Substitutions in a nanobody designed against UPF0102 protein HY375_02725

The target was the UPF0102 protein HY375_02725 from a Berkelbacteria bacterium.

Target sequence: MARHLDLGRSGEDRAAKYLQSIGYRIIERNKRYPLGEIDIVAKDGSSLVLVEVKAGRTGKYGYAFERVGTQKKQKLRNLARRFSQEHPKAVHRIDLINVDSATDEVLHIPNAVQSF

Starting nanobody, numbered sequentially along the chain: QVQLQESGGGLVQAGGSLRLSCAASGRTFSNDTVGWFRQAPGKEREFVAAILWNGRYTKYVDSVKGRFTISRDNSKNTVYLEMNSLKPEDTAVYYCGAGRTYVWSTSGGVRAEYWGQGTQVTVSS

Backbone model:
Amino acid sequence: MARHLDLGRSGEDRAAKYLQSIGYRIIERNKRYPLGEIDIVAKDGSSLVLVEVKAGRTGKYGYAFERVGTQKKQKLRNLARRFSQEHPKAVHRIDLINVDSATDEVLHIPNAVQSF
Amino acid sequence: QVQLQESGGGLVQAGGSLRLSCAASGRTFSNDTVGWFRQAPGKEREFVAAILWNGRYTKYVDSVKGRFTISRDNSKNTVYLEMNSLKPEDTAVYYCGAGRTYVWSTSGGVRAEYWGQGTQVTVSS
């Protein structure tokens, strides 16, 4: 049953491994609030970063997740504000990561959602 | 849109040094990954070095490790490649490429969305 591999979970795990490989420090994963969930909370040096992870087949990389809709972006902003209320340091930015389920490629757009 | 301009190429004797610059205009590229690539006559363009937007993570092709150093100065919107201990096989046209998306894979791919015109580096024996 090769097609039944844990693609959703392995996608987040791969994103975490990638982030560590470029010097991020993972603080927390799957942080839940009533309005939604933060996939990964990490530090990039002194910057506190929320990371949204998408997993699945992609088209040309870099293009697909530039189309994250306005509602999704606003939800991510609200999650960033909520997290900042509970912590000594405010969230600095929100990054998007796409993990291609058919290849070993990870696409990363830093600071993809602003104004929070 | 964004334009990239390489400079600093030239003719140098083996063992010598050069510093390449890649300056961006039109917009800042402080959120971009920037890479250096090179193309020797009759060969495909190959990856040389990359630096992520945060300036802390760098990547090099094995043949230049220890000899080349990539750095960035976001206040000048410029990325540098310091090339030391140059060898004749480093002779190529050097291009800078940049993009917001960093592609990570086991093959070490770095992909660019826009490119400069290139600068010639010639290393004589």
């Amino acid at each position: 049953m090769a097609r039944h591999l844990d693609l959703g979970r392995s996608g987040e795990d791969r994103a975490a491994k990638y982030l560590q490989s470029i010097g991020y420090r993972i603080i927390e994963r799957n942080k839940r609030y009533p309005l939604g969930e933060i996939d990964i909370v990490a530090k990039d040096g002194s910057s506190l970063v929320l990371v949204e992870v998408k997993a699945g087949r992609t088209g040309k990389y870099g293009y697909a997740f530039e189309r994250v809709g306005t509602q999704k972006k606003q939800k991510l902003r609200n999650l960033a504000r909520r997290f900042s209320q509970e912590h000594p340091k405010a969230v600095h930015r929100i990054d998007l990561i796409n993990v291609d389920s058919a290849t070993d490629e990870v696409l990363h757009i830093p600071n993809a959602v602003q104004s929070f | 849109q964004v334009q990239l301009q390489e400079s600093g190429g030239g003719l140098v004797q083996a063992g010598g040094s050069l510093r390449l610059s890649c300056a961006a205009s039109g917009r800042t590229f402080s959120n971009d990954t920037v890479g250096w690539f090179r193309q020797a006559p009759g060969k495909e363009r190959e990856f040389v070095a990359a630096i992520l937007w945060n300036g802390r993570y760098t990547k090099y092709v094995d043949s230049v490790k220890g000899r080349f150093t990539i750095s960035r100065d976001n206040s000048k919107n410029t990325v540098y490649l310091e090339m030391n201990s140059l060898k004749p096989e480093d002779t190529a046209v050097y291009y800078c490429g940049a993009g917001r998306t960093y592609v990570w894979s086991t093959s070490g791919g770095v992909r660019a969305e826009y490119w400069g015109q290139g600068t010639q580096v010639t290393v004589s024996s």

All structures and binding outcomes here were computed, and none was measured in an experiment.

The first trial, R100T in CDR3, was predicted to be harmful. The arginine had hydrogen-bonded to the backbone of target loop residues P110 and N111, and with threonine the nanobody could not be placed reliably. Threonine can donate a hydrogen bond too, but it probably lacked the reach. The starting design remained the running best.

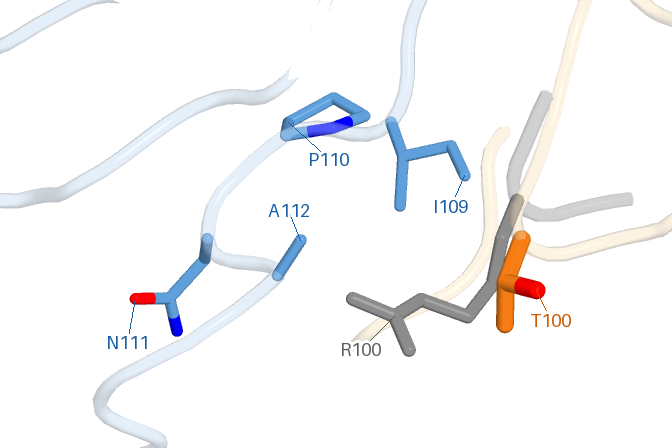
R100T beside target residues I109, P110 and N111, with the old side chain gray, the new one orange and the target's residues blue. Only one of the repeated predictions is pictured each time, with dashes for its possible hydrogen bonds; the text counts only contacts that most of the models share.

With R111L, also in CDR3, predicted affinity rose, and this variant became the running best. Neither side chain touched the target consistently, but binder T101 gained a contact with target I109, and binder W104 with target R14. Exchanging a long, charged residue for an aliphatic one may have changed how the loop settled.

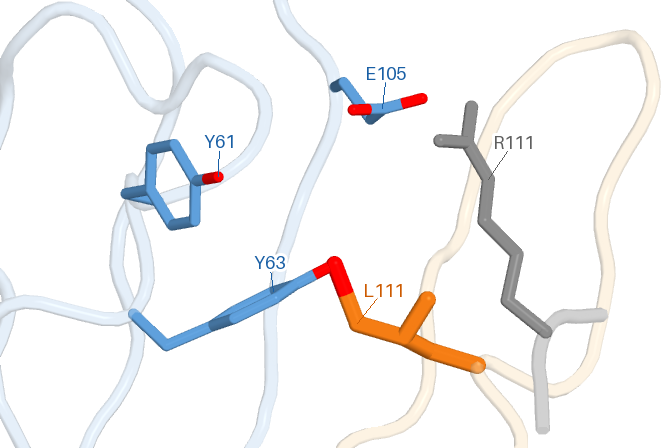
R111L with target residues Y61, Y63 and E105.

L111P was expected to give a far weaker binder, so leucine stayed. There was no lasting target contact to lose, yet the binding mode became uncertain. Proline restricts the backbone and removes its amide hydrogen, either of which could have distorted CDR3.

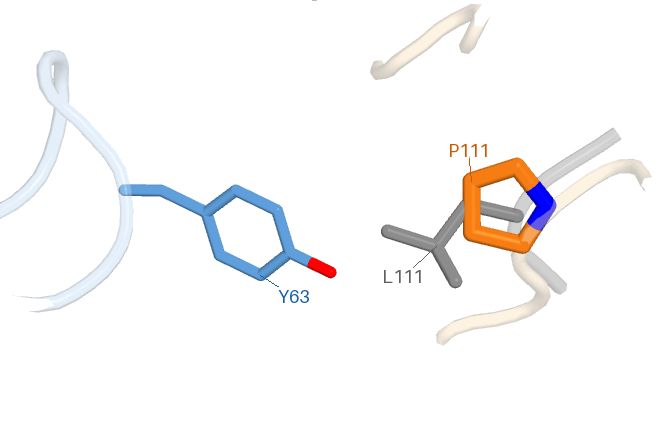
L111P with target residue Y63.

In CDR2, R56I was predicted to be very harmful. The arginine had formed a salt bridge with D44 on a target strand, and the variant had no well-defined position on the target. Isoleucine offers nothing to a carboxylate, so the lost charge pairing was a likely cause.

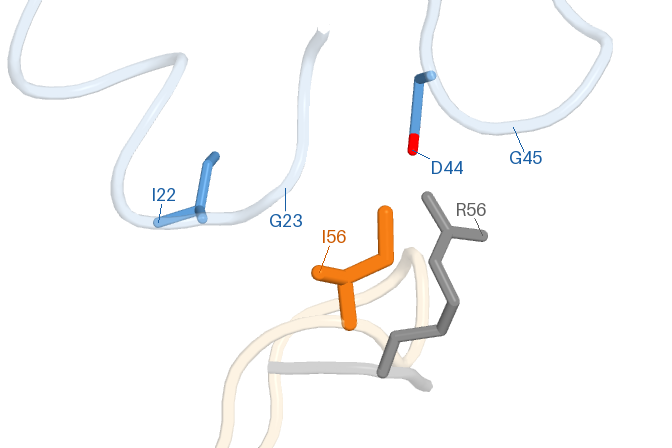
R56I overlaid on the earlier design's pose, with target residues I22, G23, D44 and G45.

T101Y in CDR3 was predicted to be harmless but brought no gain, and it was not kept. Threonine had rested against target strand residues L107 and I109, while tyrosine retained both and also reached target E66. There seemed to be room for a ring, though no reward for the extra contact.

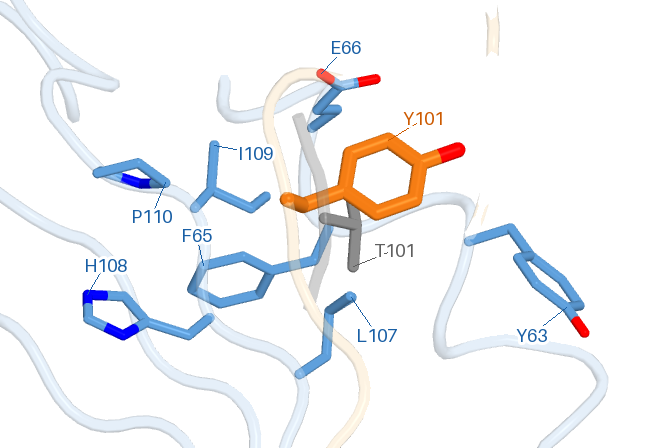
T101Y with target residues including E66, L107 and I109.

N31S+E113D, spanning CDR1 and CDR3, lowered predicted affinity sharply and left the complex poorly defined. Binder N31 had only grazed target P110 and N111, and binder E113 had no persistent partner on the target. These contacts did not explain the loss, and neither substitution was tried alone.

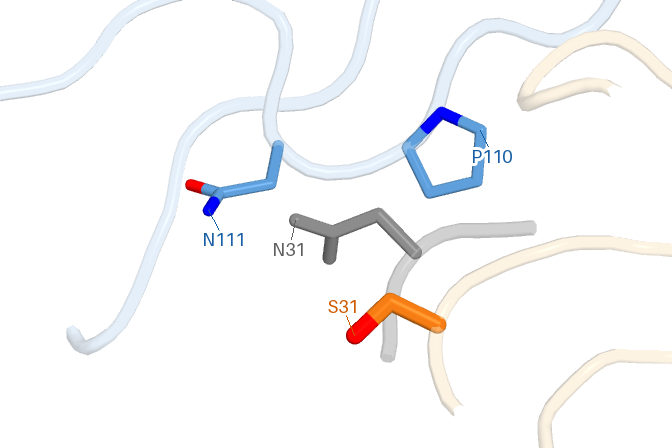
N31S with target residues P110 and N111.

The CDR2 pair N54R+R56K was expected to make a much weaker binder. Both original residues had engaged target D44, N54 through a hydrogen bond and close packing, and R56 through its salt bridge. Although the pair added positive charge near an acid, no convincing complex emerged. Side-chain geometry may have mattered more than charge, but the two effects could not be separated.

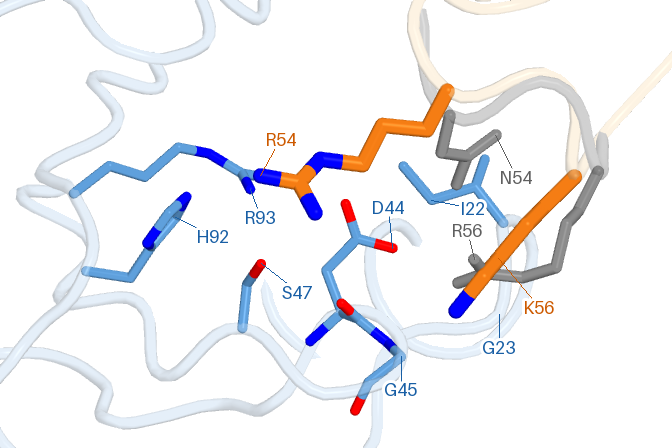
N54R+R56K overlaid on the earlier design's pose, with target residues including I22, D44 and R93.

Predicted affinity fell steeply with W104I in CDR3. The tryptophan had lain against target helix residues R14 and Y18 and strand residue V106, while its main chain hydrogen-bonded to that of V106. With isoleucine the placement was doubtful. Though hydrophobic, it was presumably too small to span helix and strand as the broad indole had.

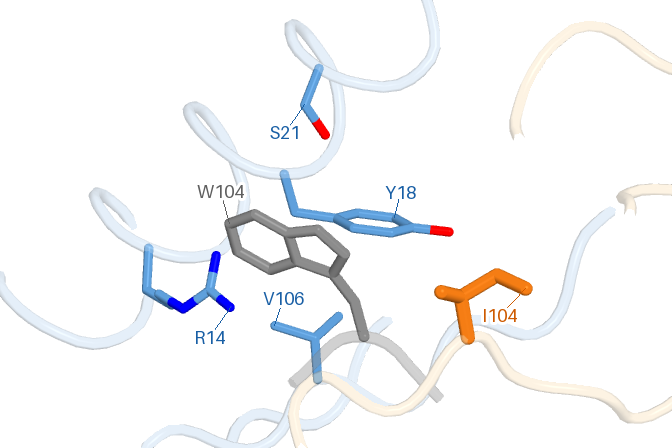
W104I with target residues R14, Y18, S21 and V106.

R100V was predicted to be strongly harmful. Valine's side chain could not replace the arginine's hydrogen bonds to the backbone of target P110 and N111, and no dependable binding mode appeared. As with threonine, the result suggested that a short, branched residue could not serve this target loop.

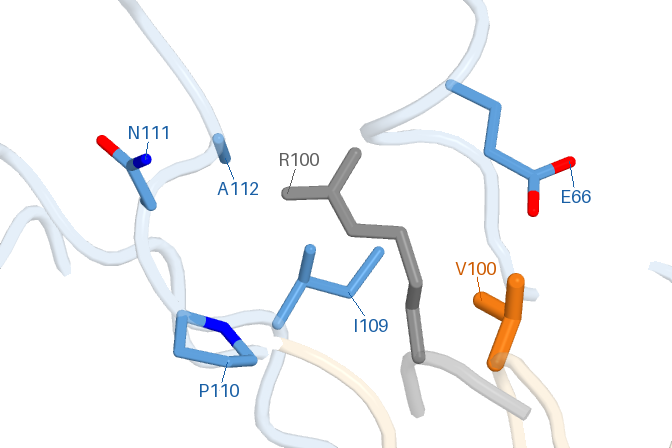
R100V overlaid on the earlier design's pose, with target residues including I109, P110 and N111.

T101Q caused a large drop in predicted affinity. The threonine had contacted target L107 and I109, whereas the glutamine variant could not be positioned with confidence. A flexible, polar amide may have suited this hydrophobic patch poorly. Size alone was an unlikely reason, since the larger tyrosine had been tolerated.

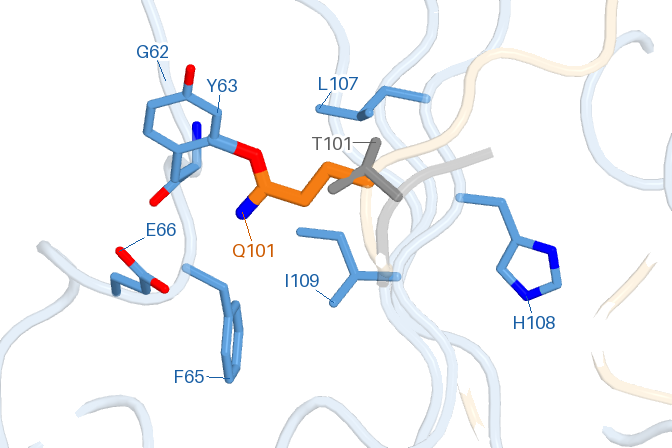
T101Q with target residues including F65, E66, L107 and I109.

The N54K+V103M variant was expected to bind far more weakly, and its orientation on the target was unclear. It gave up the CDR2 asparagine that hydrogen-bonded to target D44 and the CDR3 valine that leaned on target E105. A long, basic residue at binder position 54 had again accompanied a loss, but the methionine could equally have been responsible.

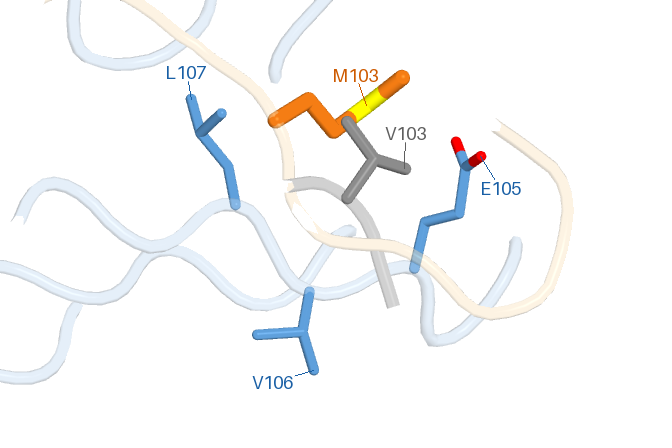
V103M with target residues E105, V106 and L107.

W53G in CDR2 was predicted to do severe harm. The indole had covered target H108 and P110, where the strand runs into a loop, and without it the model gave no trustworthy arrangement. Glycine removes the whole packing surface and loosens the backbone, and both may have contributed.

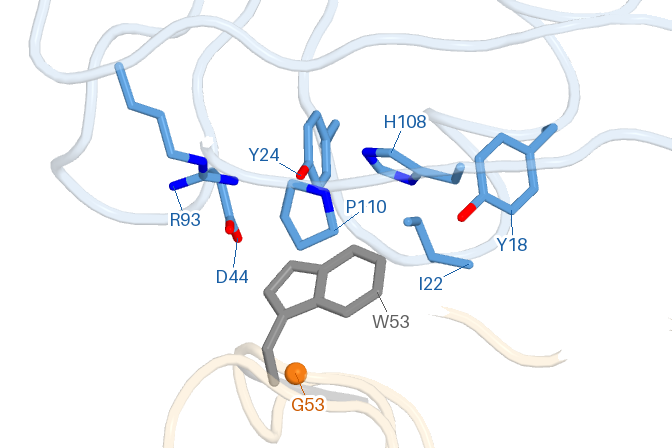
W53G overlaid on the earlier design's pose, with target residues including Y24, H108 and P110.

With L111Y, predicted affinity dropped far below that of the running best. The leucine had made no regular contact with the target and the variant's placement was uncertain, so contacts offered no explanation. Taken with arginine and proline, the result hinted that CDR3 preferred a medium-sized aliphatic residue with an ordinary backbone here.

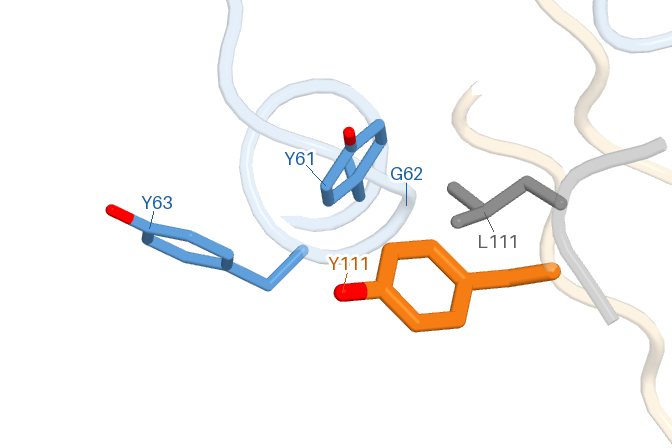
L111Y with target residues Y61, G62 and Y63.

Y102K in CDR3 was expected to weaken binding greatly. The tyrosine ring had sat against target Y18 while its backbone hydrogen-bonded to the backbone of target H108. Lysine could in principle keep that bond, yet no clear complex formed in the model, suggesting that the ring's packing helped hold this segment along the target strand.

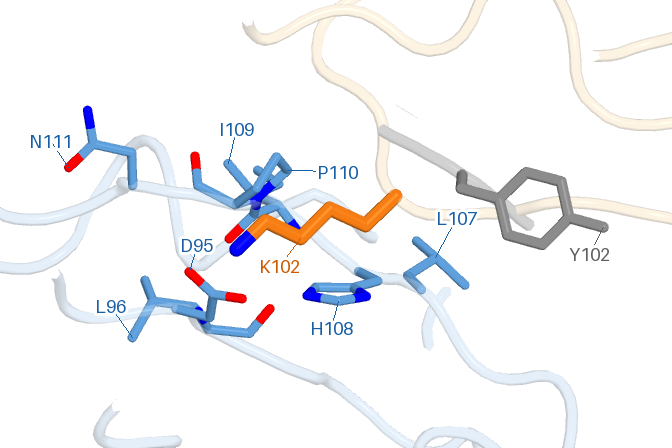
Y102K overlaid on the earlier design's pose, with target residues including L107, H108 and I109.

R100S also sent predicted affinity sharply down. The arginine's bonds to the main chain of target P110 and N111 again gave way to an ill-defined interface. Short residues had now fallen behind whether polar or not, which pointed to a need for arginine's length and hydrogen-bond donors.

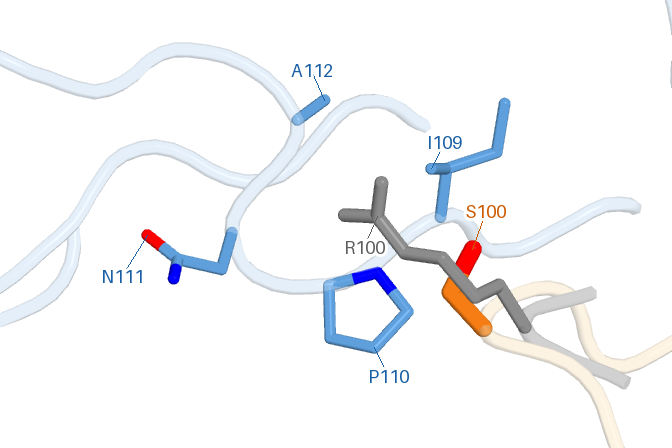
R100S with target residues I109, P110, N111 and A112.

A112V in CDR3 was predicted to be helpful, and it joined R111L in the running best. Neither alanine nor valine engaged the target steadily, but over in CDR2, R56 gained a hydrogen bond to the backbone of target G23. The benefit was presumably indirect, perhaps from the larger side chain supporting the nanobody's own loop.

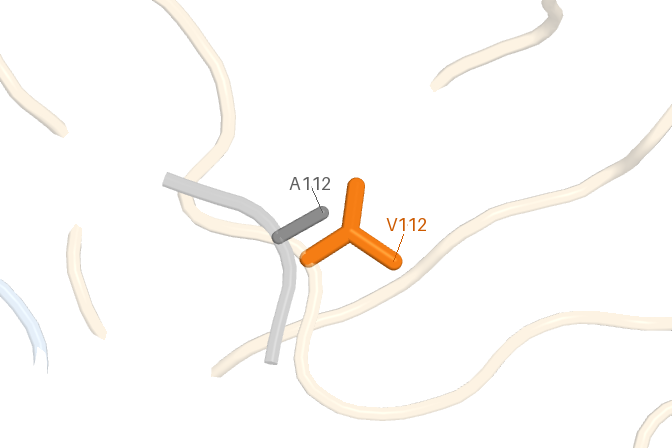
A112V, with no target residue near enough to be drawn.

L52I+T101A, in CDR2 and CDR3, was expected to give a stronger binder, and both substitutions were kept. Isoleucine preserved leucine's hydrophobic contact with target helix residue I22, while alanine still touched target L107 but no longer I109. The new branching or the loss of a hydroxyl beside a nonpolar patch might have helped, but the contacts showed no obvious cause, and neither change could be credited alone.

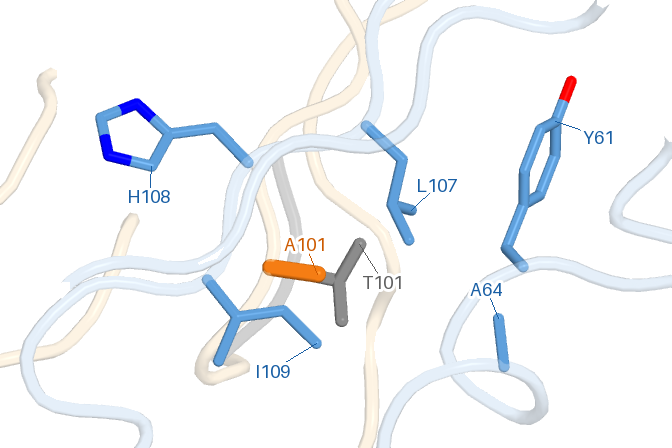
T101A with target residues including L107, H108 and I109.

The best design overall carried L52I+T101A+R111L+A112V. It was predicted to be a far better binder than the starting nanobody, although confidence in its modelled interface was only moderate.

Final sequence: QVQLQESGGGLVQAGGSLRLSCAASGRTFSNDTVGWFRQAPGKEREFVAAIIWNGRYTKYVDSVKGRFTISRDNSKNTVYLEMNSLKPEDTAVYYCGAGRAYVWSTSGGVLVEYWGQGTQVTVSS

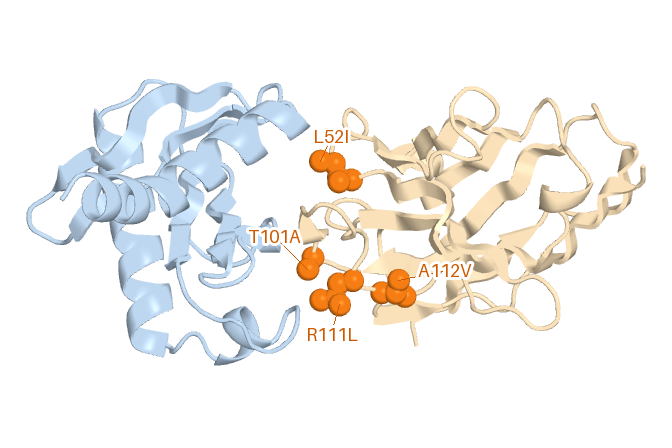
The whole final complex, with the target pale blue, the binder pale orange and the side chains that differ from the start as orange spheres.

Against this target, the predictions favored a CDR3 lying along the target strand from E105 to I109, with binder Y102 and W104 supplying backbone hydrogen bonds and setting aromatic rings against the target helix around Y18. They favored arginine at binder position 100 to reach the backbone of target P110 and N111, tryptophan at 53 to cover target H108 and P110, and arginine at 56 to pair with target D44. Binder N54 also bonded to that aspartate and seemed worth keeping, though it was only changed in pairs.

The predicted gains came from modest aliphatic residues in the binder: leucine at 111 and valine at 112, outside the steady contacts, and isoleucine at 52 together with alanine at 101. The predictions argued against shortening the arginines at 56 and 100, removing the rings at 53, 102 or 104, and placing glutamine at 101 or either proline or tyrosine at 111.